Engineer: The target is the Na(+)/K(+)-exchanging ATPase from Eumetazoa, possibly just one domain of it: MLQYALVHRDGEKRQIRTEQLVVGDIVEVKGGDRVPADIRVISAFGFKVDNSSLTGESEPQSRSAECTNENPLETRNIAFFSTNAVEGTCRGIVIYTGDRTVGPHSFSSK

The starting nanobody, numbered sequentially along its chain, is: QVQLQESGGGLVQPGGSLRLSCAASGTTVRNGDLGWYRQAPGKERELVASILGPSIIIYAESVEGRFTISRDNVKNTLYLQMNSLKPEDTAMYYCRDFNSLSWGQGTQVTVSS

The two are predicted to dock like this:
């Protein structure tokens, strides 16, 4: 019912409610989790997401630290709020939360 | 072992400018994932700006258009150029390496007349 995210705060890992995430939080996401915010992937180990609700793509999509596309919806280094992590793990930084998720405003200036 | 040392803080009048530096050792700023945070008295640390990998730069809305993050790969140093400073920018500023989760010790920026 309540959604939680594993974050790094004050030198330790904590579970906090997804609504309490802020831009700049470092989060850990693993297979079976719902992605708790729009995140930029910093490191990943076999990390795949189900983007079907966002792009219509039915196959799990790999995410990695490498920027692979100028379009935020296509790049492999962004994982979007409310998509589902299906396998692997990642560490990422929160770039948008709440009603502003799926919004590439601050990192798309080209 | 990652070490980060901030410098360049100080007292400045509103509208002024400062450039903060973060000298890194034990990690490489080239293509790295690093950022600047700040903490005002009584508040939690907040992200100000980050540079992620070769080209992604993210700013907090409150500083966008006024602050610029950059790096010098030769000096292995991260910078924050702060222009058009306001009293609400007063805070301790910290550099952070996102892969090691290391922090610097901070440098104080005070904006007041």
């Amino acid at each position: 019912m309540l959604q939680y995210a594993l974050v790094h705060r004050d030198g330790e890992k904590r579970q906090i409610r997804t609504e309490q995430l802020v831009v700049g939080d470092i989060v850990e996401v693993k297979g079976g989790d719902r992605v708790p915010a729009d995140i930029r992937v910093i490191s990943a180990f076999g990390f795949k997401v189900d983007n079907s609700s966002l792009t219509g793509e039915s196959e799990p999509q790999s995410r990695s630290a490498e920027c692979t596309n100028e379009n935020p919806l296509e790049t492999r280094n962004i994982a979007f709020f409310s998509t589902n992590a299906v396998e692997g793990t990642c560490r990422g930084i929160v770039i948008y939360t709440g009603d502003r998720t799926v919004g590439p405003h601050s990192f798309s200036s080209k | 072992q990652v070490q980060l040392q901030e410098s360049g803080g100080g007292l400045v009048q509103p509208g002024g400018s400062l450039r903060l530096s973060c000298a890194a050792s034990g990690t490489t700023v080239r293509n790295g994932d690093l950022g600047w945070y700040r903490q005002a008295p009584g508040k939690e640390r907040e992200l100000v700006a980050s540079i992620l990998g070769p080209s992604i730069i993210i700013y907090a809305e409150s500083v966008e258009g006024r602050f610029t993050i950059s790096r010098d790969n030769v000096k292995n140093t991260l910078y924050l150029q702060m222009n058009s400073l306001k009293p609400e920018d007063t805070a301790m500023y910290y550099c952070r390496d996102f892969n090691s989760l290391s922090w610097g010790q901070g440098t104080q920026v005070t904006v007041s007349s």

Analyst: Every structure and binding verdict here is a prediction drawn from a modeled interface, not a measurement.

Engineer: How does the nanobody fare with Leu52 to Phe in CDR2, Arg96 to Tyr and Leu101 to Ile in CDR3?

Analyst: It is about level by the score, so the starting design remains the incumbent. The pose shifts, and position 52 trades the target's Arg40 for Val23 and Ile95 while keeping Ile93. Position 96 loses its light touch on the target's Gly24 and Ile26, and position 101 leaves His8, Ile26 and Arg91. The binder's Tyr37 also loses a hydrogen bond to the target's Gly24 backbone. Gains and losses may cancel.

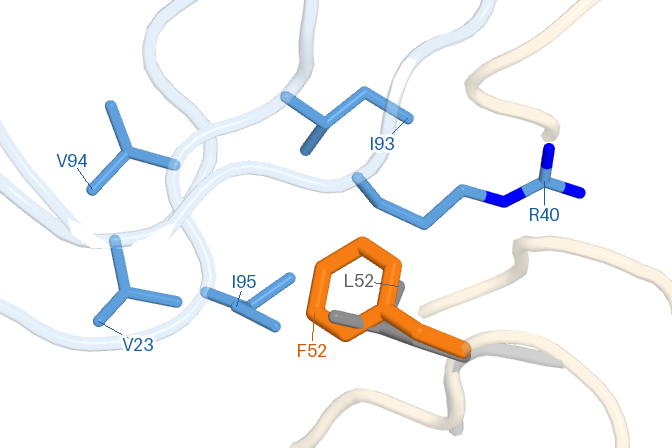
Leu52 to Phe near the target's Val23, Arg40, Ile93 and Ile95, with the old binder laid onto the new pose (old side chain gray, new orange, target blue). Here and below, any dashes link polar atoms that lie close in one sampled model; the text follows the consensus of the predictions, so the two can differ.

Engineer: What about Phe98 to Tyr in CDR3?

Analyst: By the model, binding is about as likely, and the incumbent stays. Both rings rest on the target's Ile26, Ile42 and Ile93, where a hydroxyl has little to offer. The binder's framework Glu44 gains a salt bridge to the target's Arg14 but also nears its like-charged Asp10.

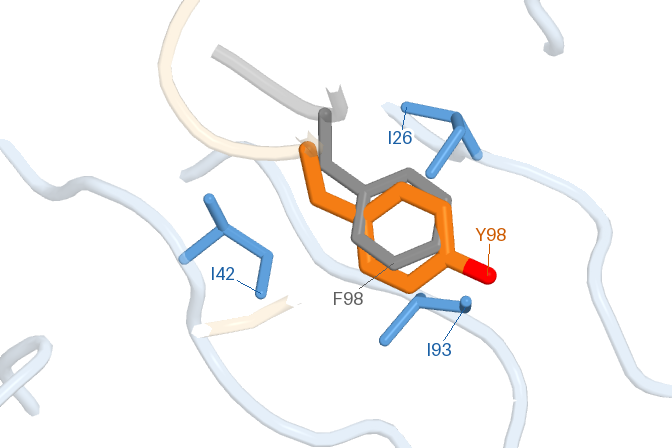
Phe98 to Tyr with the target's Ile26, Ile42 and Ile93.

Engineer: And Asp33 to Trp in CDR1?

Analyst: That mutant is less likely to bind, by the model, and is dropped. Asp33 forms a salt bridge with the target's Arg40, which a bulky, neutral tryptophan cannot replace. The mutant has no reliable pose, so blaming the lost charge pair is an inference.

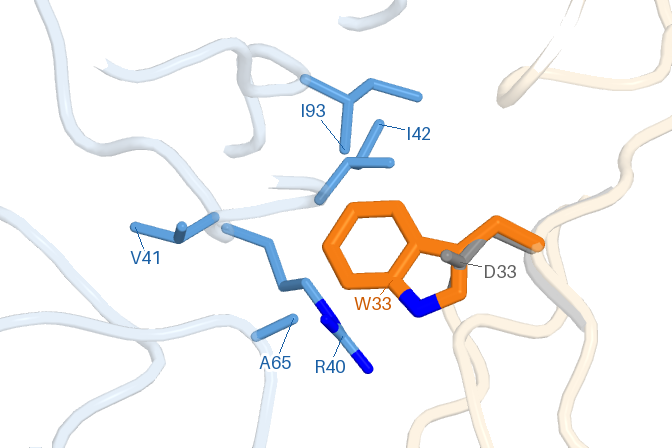
Asp33 to Trp laid onto the earlier design's pose, near the target's Arg40, Ile42 and Ile93.

Engineer: What does Leu52 to Asp do?

Analyst: It is inferior by the score. Leucine lies against the target's Arg40 and Ile93, whereas the mutant cannot be placed with confidence. An acid might seem a good partner for arginine, but this spot probably needs nonpolar surface, which phenylalanine preserves. Leucine stays.

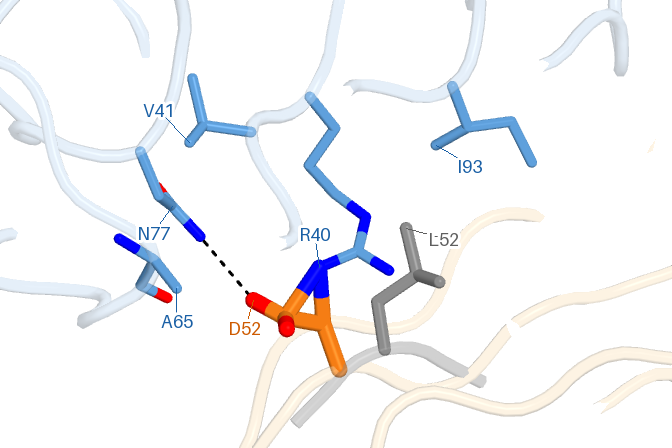
Leu52 to Asp near the target's Arg40 and Ile93.

Engineer: Suppose Asp33 to Glu, Arg96 to Gly and Leu101 to Gly go in together.

Analyst: The model makes binding less likely, so none is kept. No dependable pose emerges. Glutamate keeps the charge that pairs with the target's Arg40 but changes its reach. The glycines remove side chains that meet the target's His8, Gly24, Ile26 and Arg91, and may loosen CDR3. The blame cannot be assigned to one substitution.

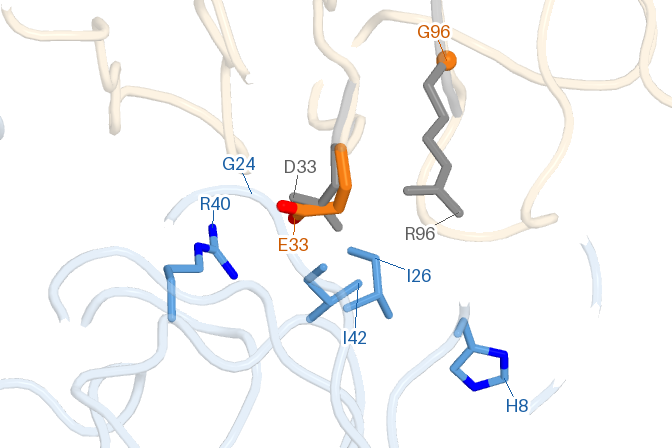
Asp33 to Glu and Arg96 to Gly laid onto the earlier design's pose, near the target's His8, Gly24, Ile26 and Arg40.

Engineer: How does Leu101 to Thr do alone?

Analyst: By the score it is inferior, and the incumbent stands. Leucine sits against the target's His8, Ile26 and Arg91, while the threonine mutant has no settled placement. A shorter, more polar side chain probably suits that patch poorly, although the earlier isoleucine mutant holds level without those contacts.

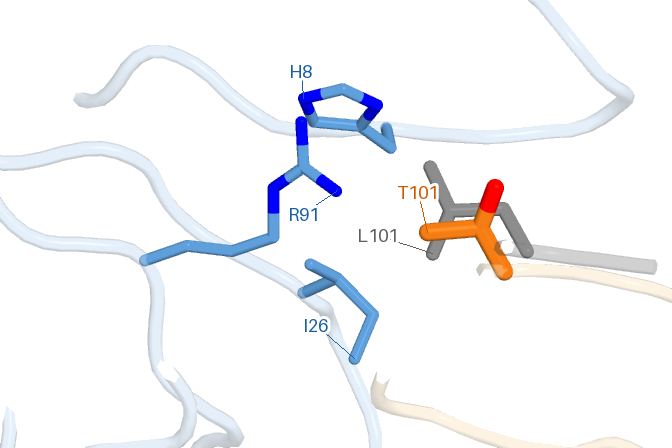
Leu101 to Thr with the target's His8, Ile26 and Arg91.

Engineer: What happens with Phe98 to Ile?

Analyst: This mutant is more likely to bind, by the model, and becomes the incumbent. Isoleucine keeps the target's Ile42 and Ile93 but gives up Ile26. The binder's Glu44 gains salt bridges to the target's Arg9 and Arg14, while nearing Asp10. The smaller side chain may let the nanobody seat differently. Tyrosine also brings the Arg14 bridge, so that bridge alone seems insufficient.

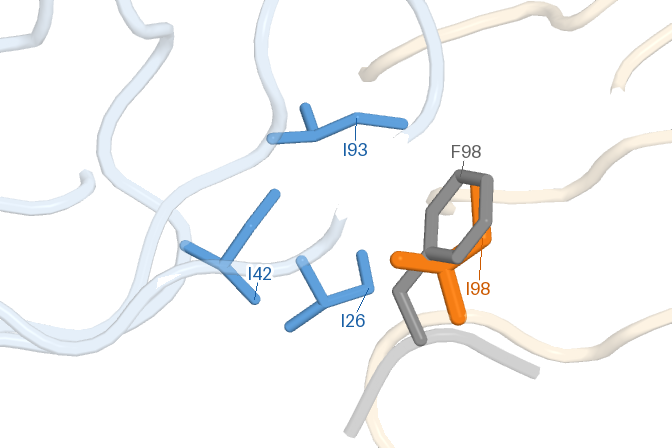
Phe98 to Ile with the target's Ile26, Ile42 and Ile93.

Engineer: What about Ile56 to Val and Ile58 to Glu in CDR2, plus Leu101 to Arg?

Analyst: The combination is far inferior by the score and is discarded. In the incumbent, Ile56 has no lasting contact, Ile58 rests on the target's Ile95, and Leu101 on its Ile26. The mutant yields no trustworthy pose. Putting charges against those nonpolar residues is a plausible cause, but their effects are not separated.

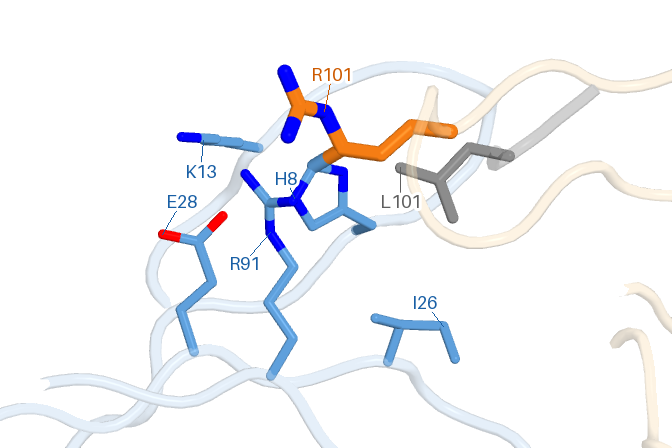
Leu101 to Arg near the target's His8, Ile26, Glu28 and Arg91.

Engineer: And Leu52 to Ser?

Analyst: Binding becomes much less likely, by the model, so leucine stays. Serine is too short to reproduce its packing against the target's Arg40 and Ile93, and the pose becomes uncertain. Together with the aspartate result, this suggests that position 52 needs a sizeable hydrophobic side chain.

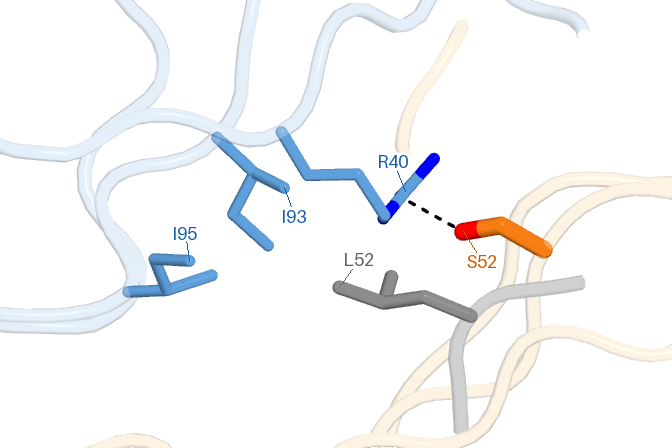
Leu52 to Ser near the target's Arg40, Ile93 and Ile95.

Engineer: How do Arg30 to Lys in CDR1, with Asn99 to Leu and Ser100 to Thr in CDR3, compare?

Analyst: They are inferior by the score and are not adopted. Leu99 makes fuller contact with the target's Ile42, which asparagine only grazes. Positions 30 and 100 have no stable target contact before or after. The contacts do not explain the decline.

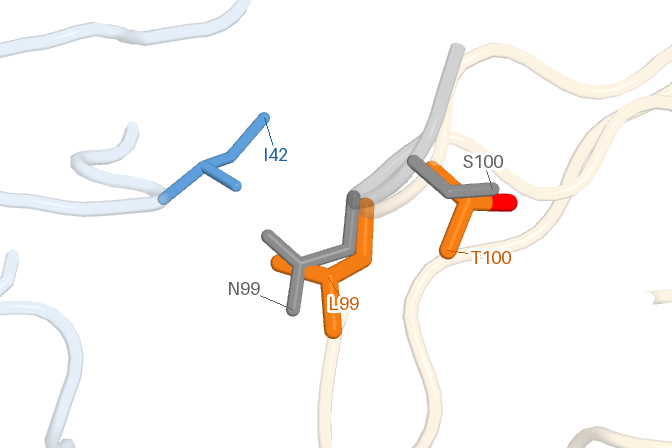
Asn99 to Leu and Ser100 to Thr with the target's Ile42.

Engineer: What about Asn31 to Asp in CDR1, with Ile98 to Leu and Asn99 to Leu?

Analyst: The model rates this mutant more likely to bind, and all three carry into the new incumbent. Leu99 lies against the target's Ile42, and its backbone hydrogen-bonds to Arg91. Position 98 goes from firm contact with the target's Ile42 and Ile93 to brushing those and Ile26. Position 31 stays off the target, while the binder's Tyr37 gains packing against the target's Gly24. Leu99 also appears in the previous mutant, so the credit belongs to the combination.

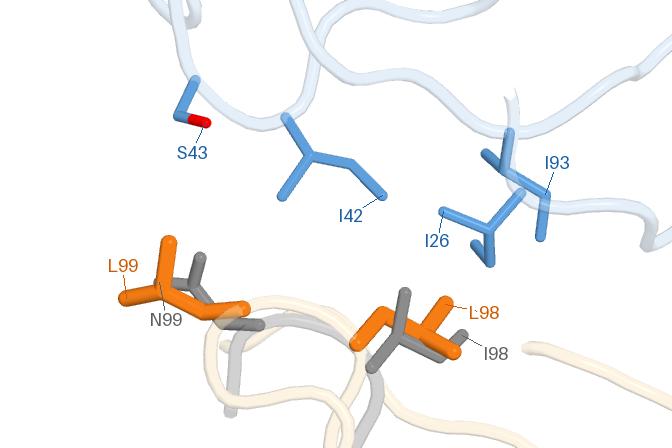
Ile98 to Leu and Asn99 to Leu near the target's Ile26, Ile42 and Ile93.

Engineer: From there, what does Leu98 to Tyr do?

Analyst: The score is essentially unchanged, and leucine is retained. The ring presses more fully on the target's Ile26, Ile42 and Ile93, but the binder's Tyr37 loses its packing against the target's Gly24. More contact at one position need not improve the whole interface.

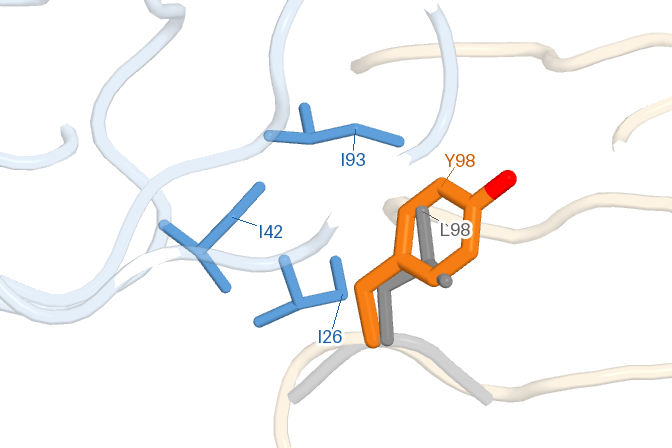
Leu98 to Tyr with the target's Ile26, Ile42 and Ile93.

Engineer: And Ile56 to Met?

Analyst: It is far superior by the score and takes over as the incumbent. Where isoleucine has no lasting contact, methionine lightly reaches the target's Arg40, Ile78, Ser108 and Ser109, although the binder's Tyr37 loses packing against the target's Gly24. A longer, flexible side chain may fit this edge better. The substitution is isolated, but such light contacts do not fully explain so large a gain.

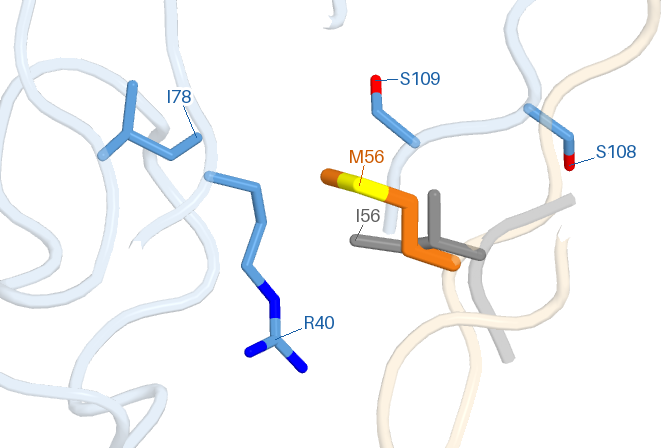
Ile56 to Met with the target's Arg40, Ile78, Ser108 and Ser109.

Engineer: What about Val29 to Leu in CDR1?

Analyst: The mutant is about as likely to bind, by the model, and valine stays. Neither side chain engages the target steadily, so the extra carbon probably has nothing there to work on.

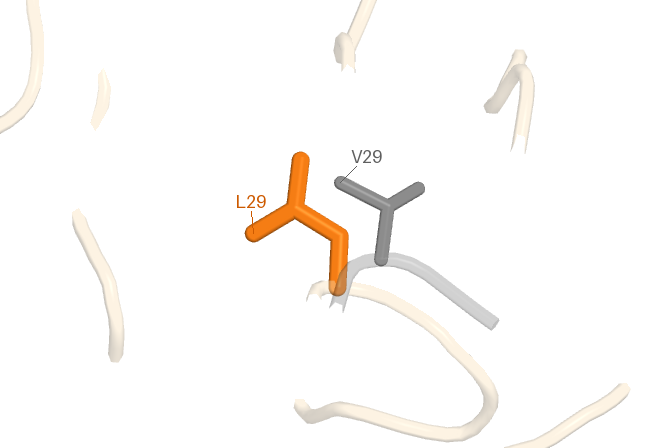
Val29 to Leu, with no target residue close enough to be drawn.

Engineer: How does Ser55 to Ile in CDR2 fare?

Analyst: It ties with the incumbent by the score and is not kept. Serine skims the target's Lys110, and isoleucine loses even that. The contact appears to matter little.

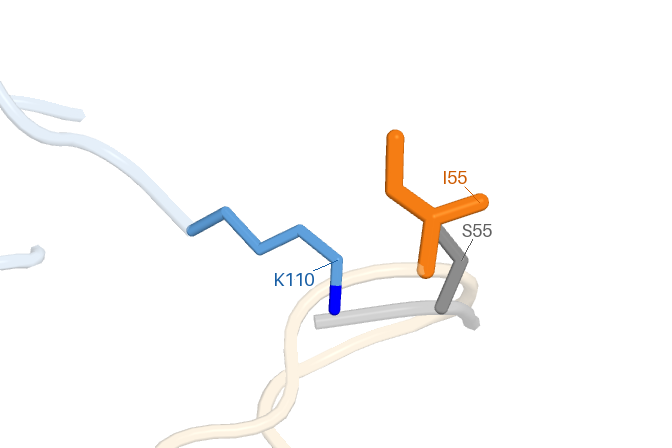
Ser55 to Ile with the target's Lys110.

Engineer: And Ile58 to Trp?

Analyst: By the model, it is far less likely to bind, so isoleucine stays. Ile58 lightly touches the target's Val23, Val94 and Ile95, and the tryptophan mutant has no credible pose. The patch is nonpolar but may lack room for a double ring.

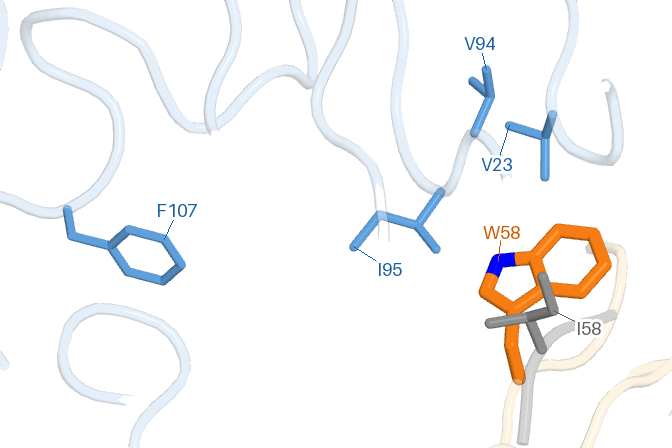
Ile58 to Trp near the target's Val23, Val94, Ile95 and Phe107.

Engineer: What does Leu98 to His do?

Analyst: It comes out about even by the score, leaving the incumbent in place. Leucine here rests on the target's Ile42, while histidine also meets Ile26 and Ile93, and the binder's Tyr37 regains packing against the target's Gly24. As with tyrosine, broader contact brings no clear benefit, perhaps because a polar ring is an imperfect partner for isoleucines.

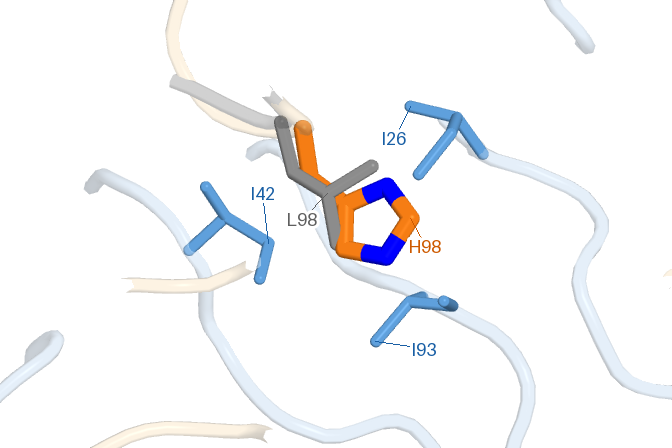
Leu98 to His with the target's Ile26, Ile42 and Ile93.

Engineer: Which design is best overall?

Analyst: The one carrying Asn31 to Asp, Ile56 to Met, Phe98 to Leu and Asn99 to Leu. It is far more likely to bind than the start, by the model, though its predicted interface is only moderately confident. Its sequence is: QVQLQESGGGLVQPGGSLRLSCAASGTTVRDGDLGWYRQAPGKERELVASILGPSMIIYAESVEGRFTISRDNVKNTLYLQMNSLKPEDTAMYYCRDLLSLSWGQGTQVTVSS

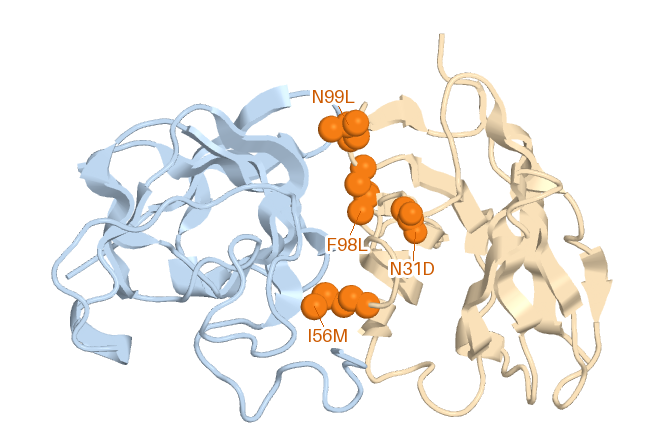
The whole final complex, with the target pale blue, the binder pale orange and the side chains that differ from the start as orange spheres.

Engineer: What does this target want from a binder?

Analyst: The predictions favor nonpolar side chains of moderate size against the target's exposed strands. The binder's Leu52 covers the target's Arg40 and Ile93, Leu98 and Leu99 meet Ile42, and Leu101 meets His8, Ile26 and Arg91. Position 98 tolerates rings, but none beats leucine. At the edge, flexible methionine is favored over isoleucine at binder position 56.

Charge pairing comes from the binder's Asp33 with the target's Arg40, and Glu44 with Arg9, though Glu44 also lies near the target's Asp10. In the framework, Tyr37 hydrogen-bonds to the target's Gly24 backbone, and Leu47 lies against its Val23 and Gly24.

The predictions disfavor small polar or acidic residues at binder position 52, threonine at 101, and tryptophan at 33 or 58. Charges at 58 and 101 look risky too, though that evidence comes from a combined mutant.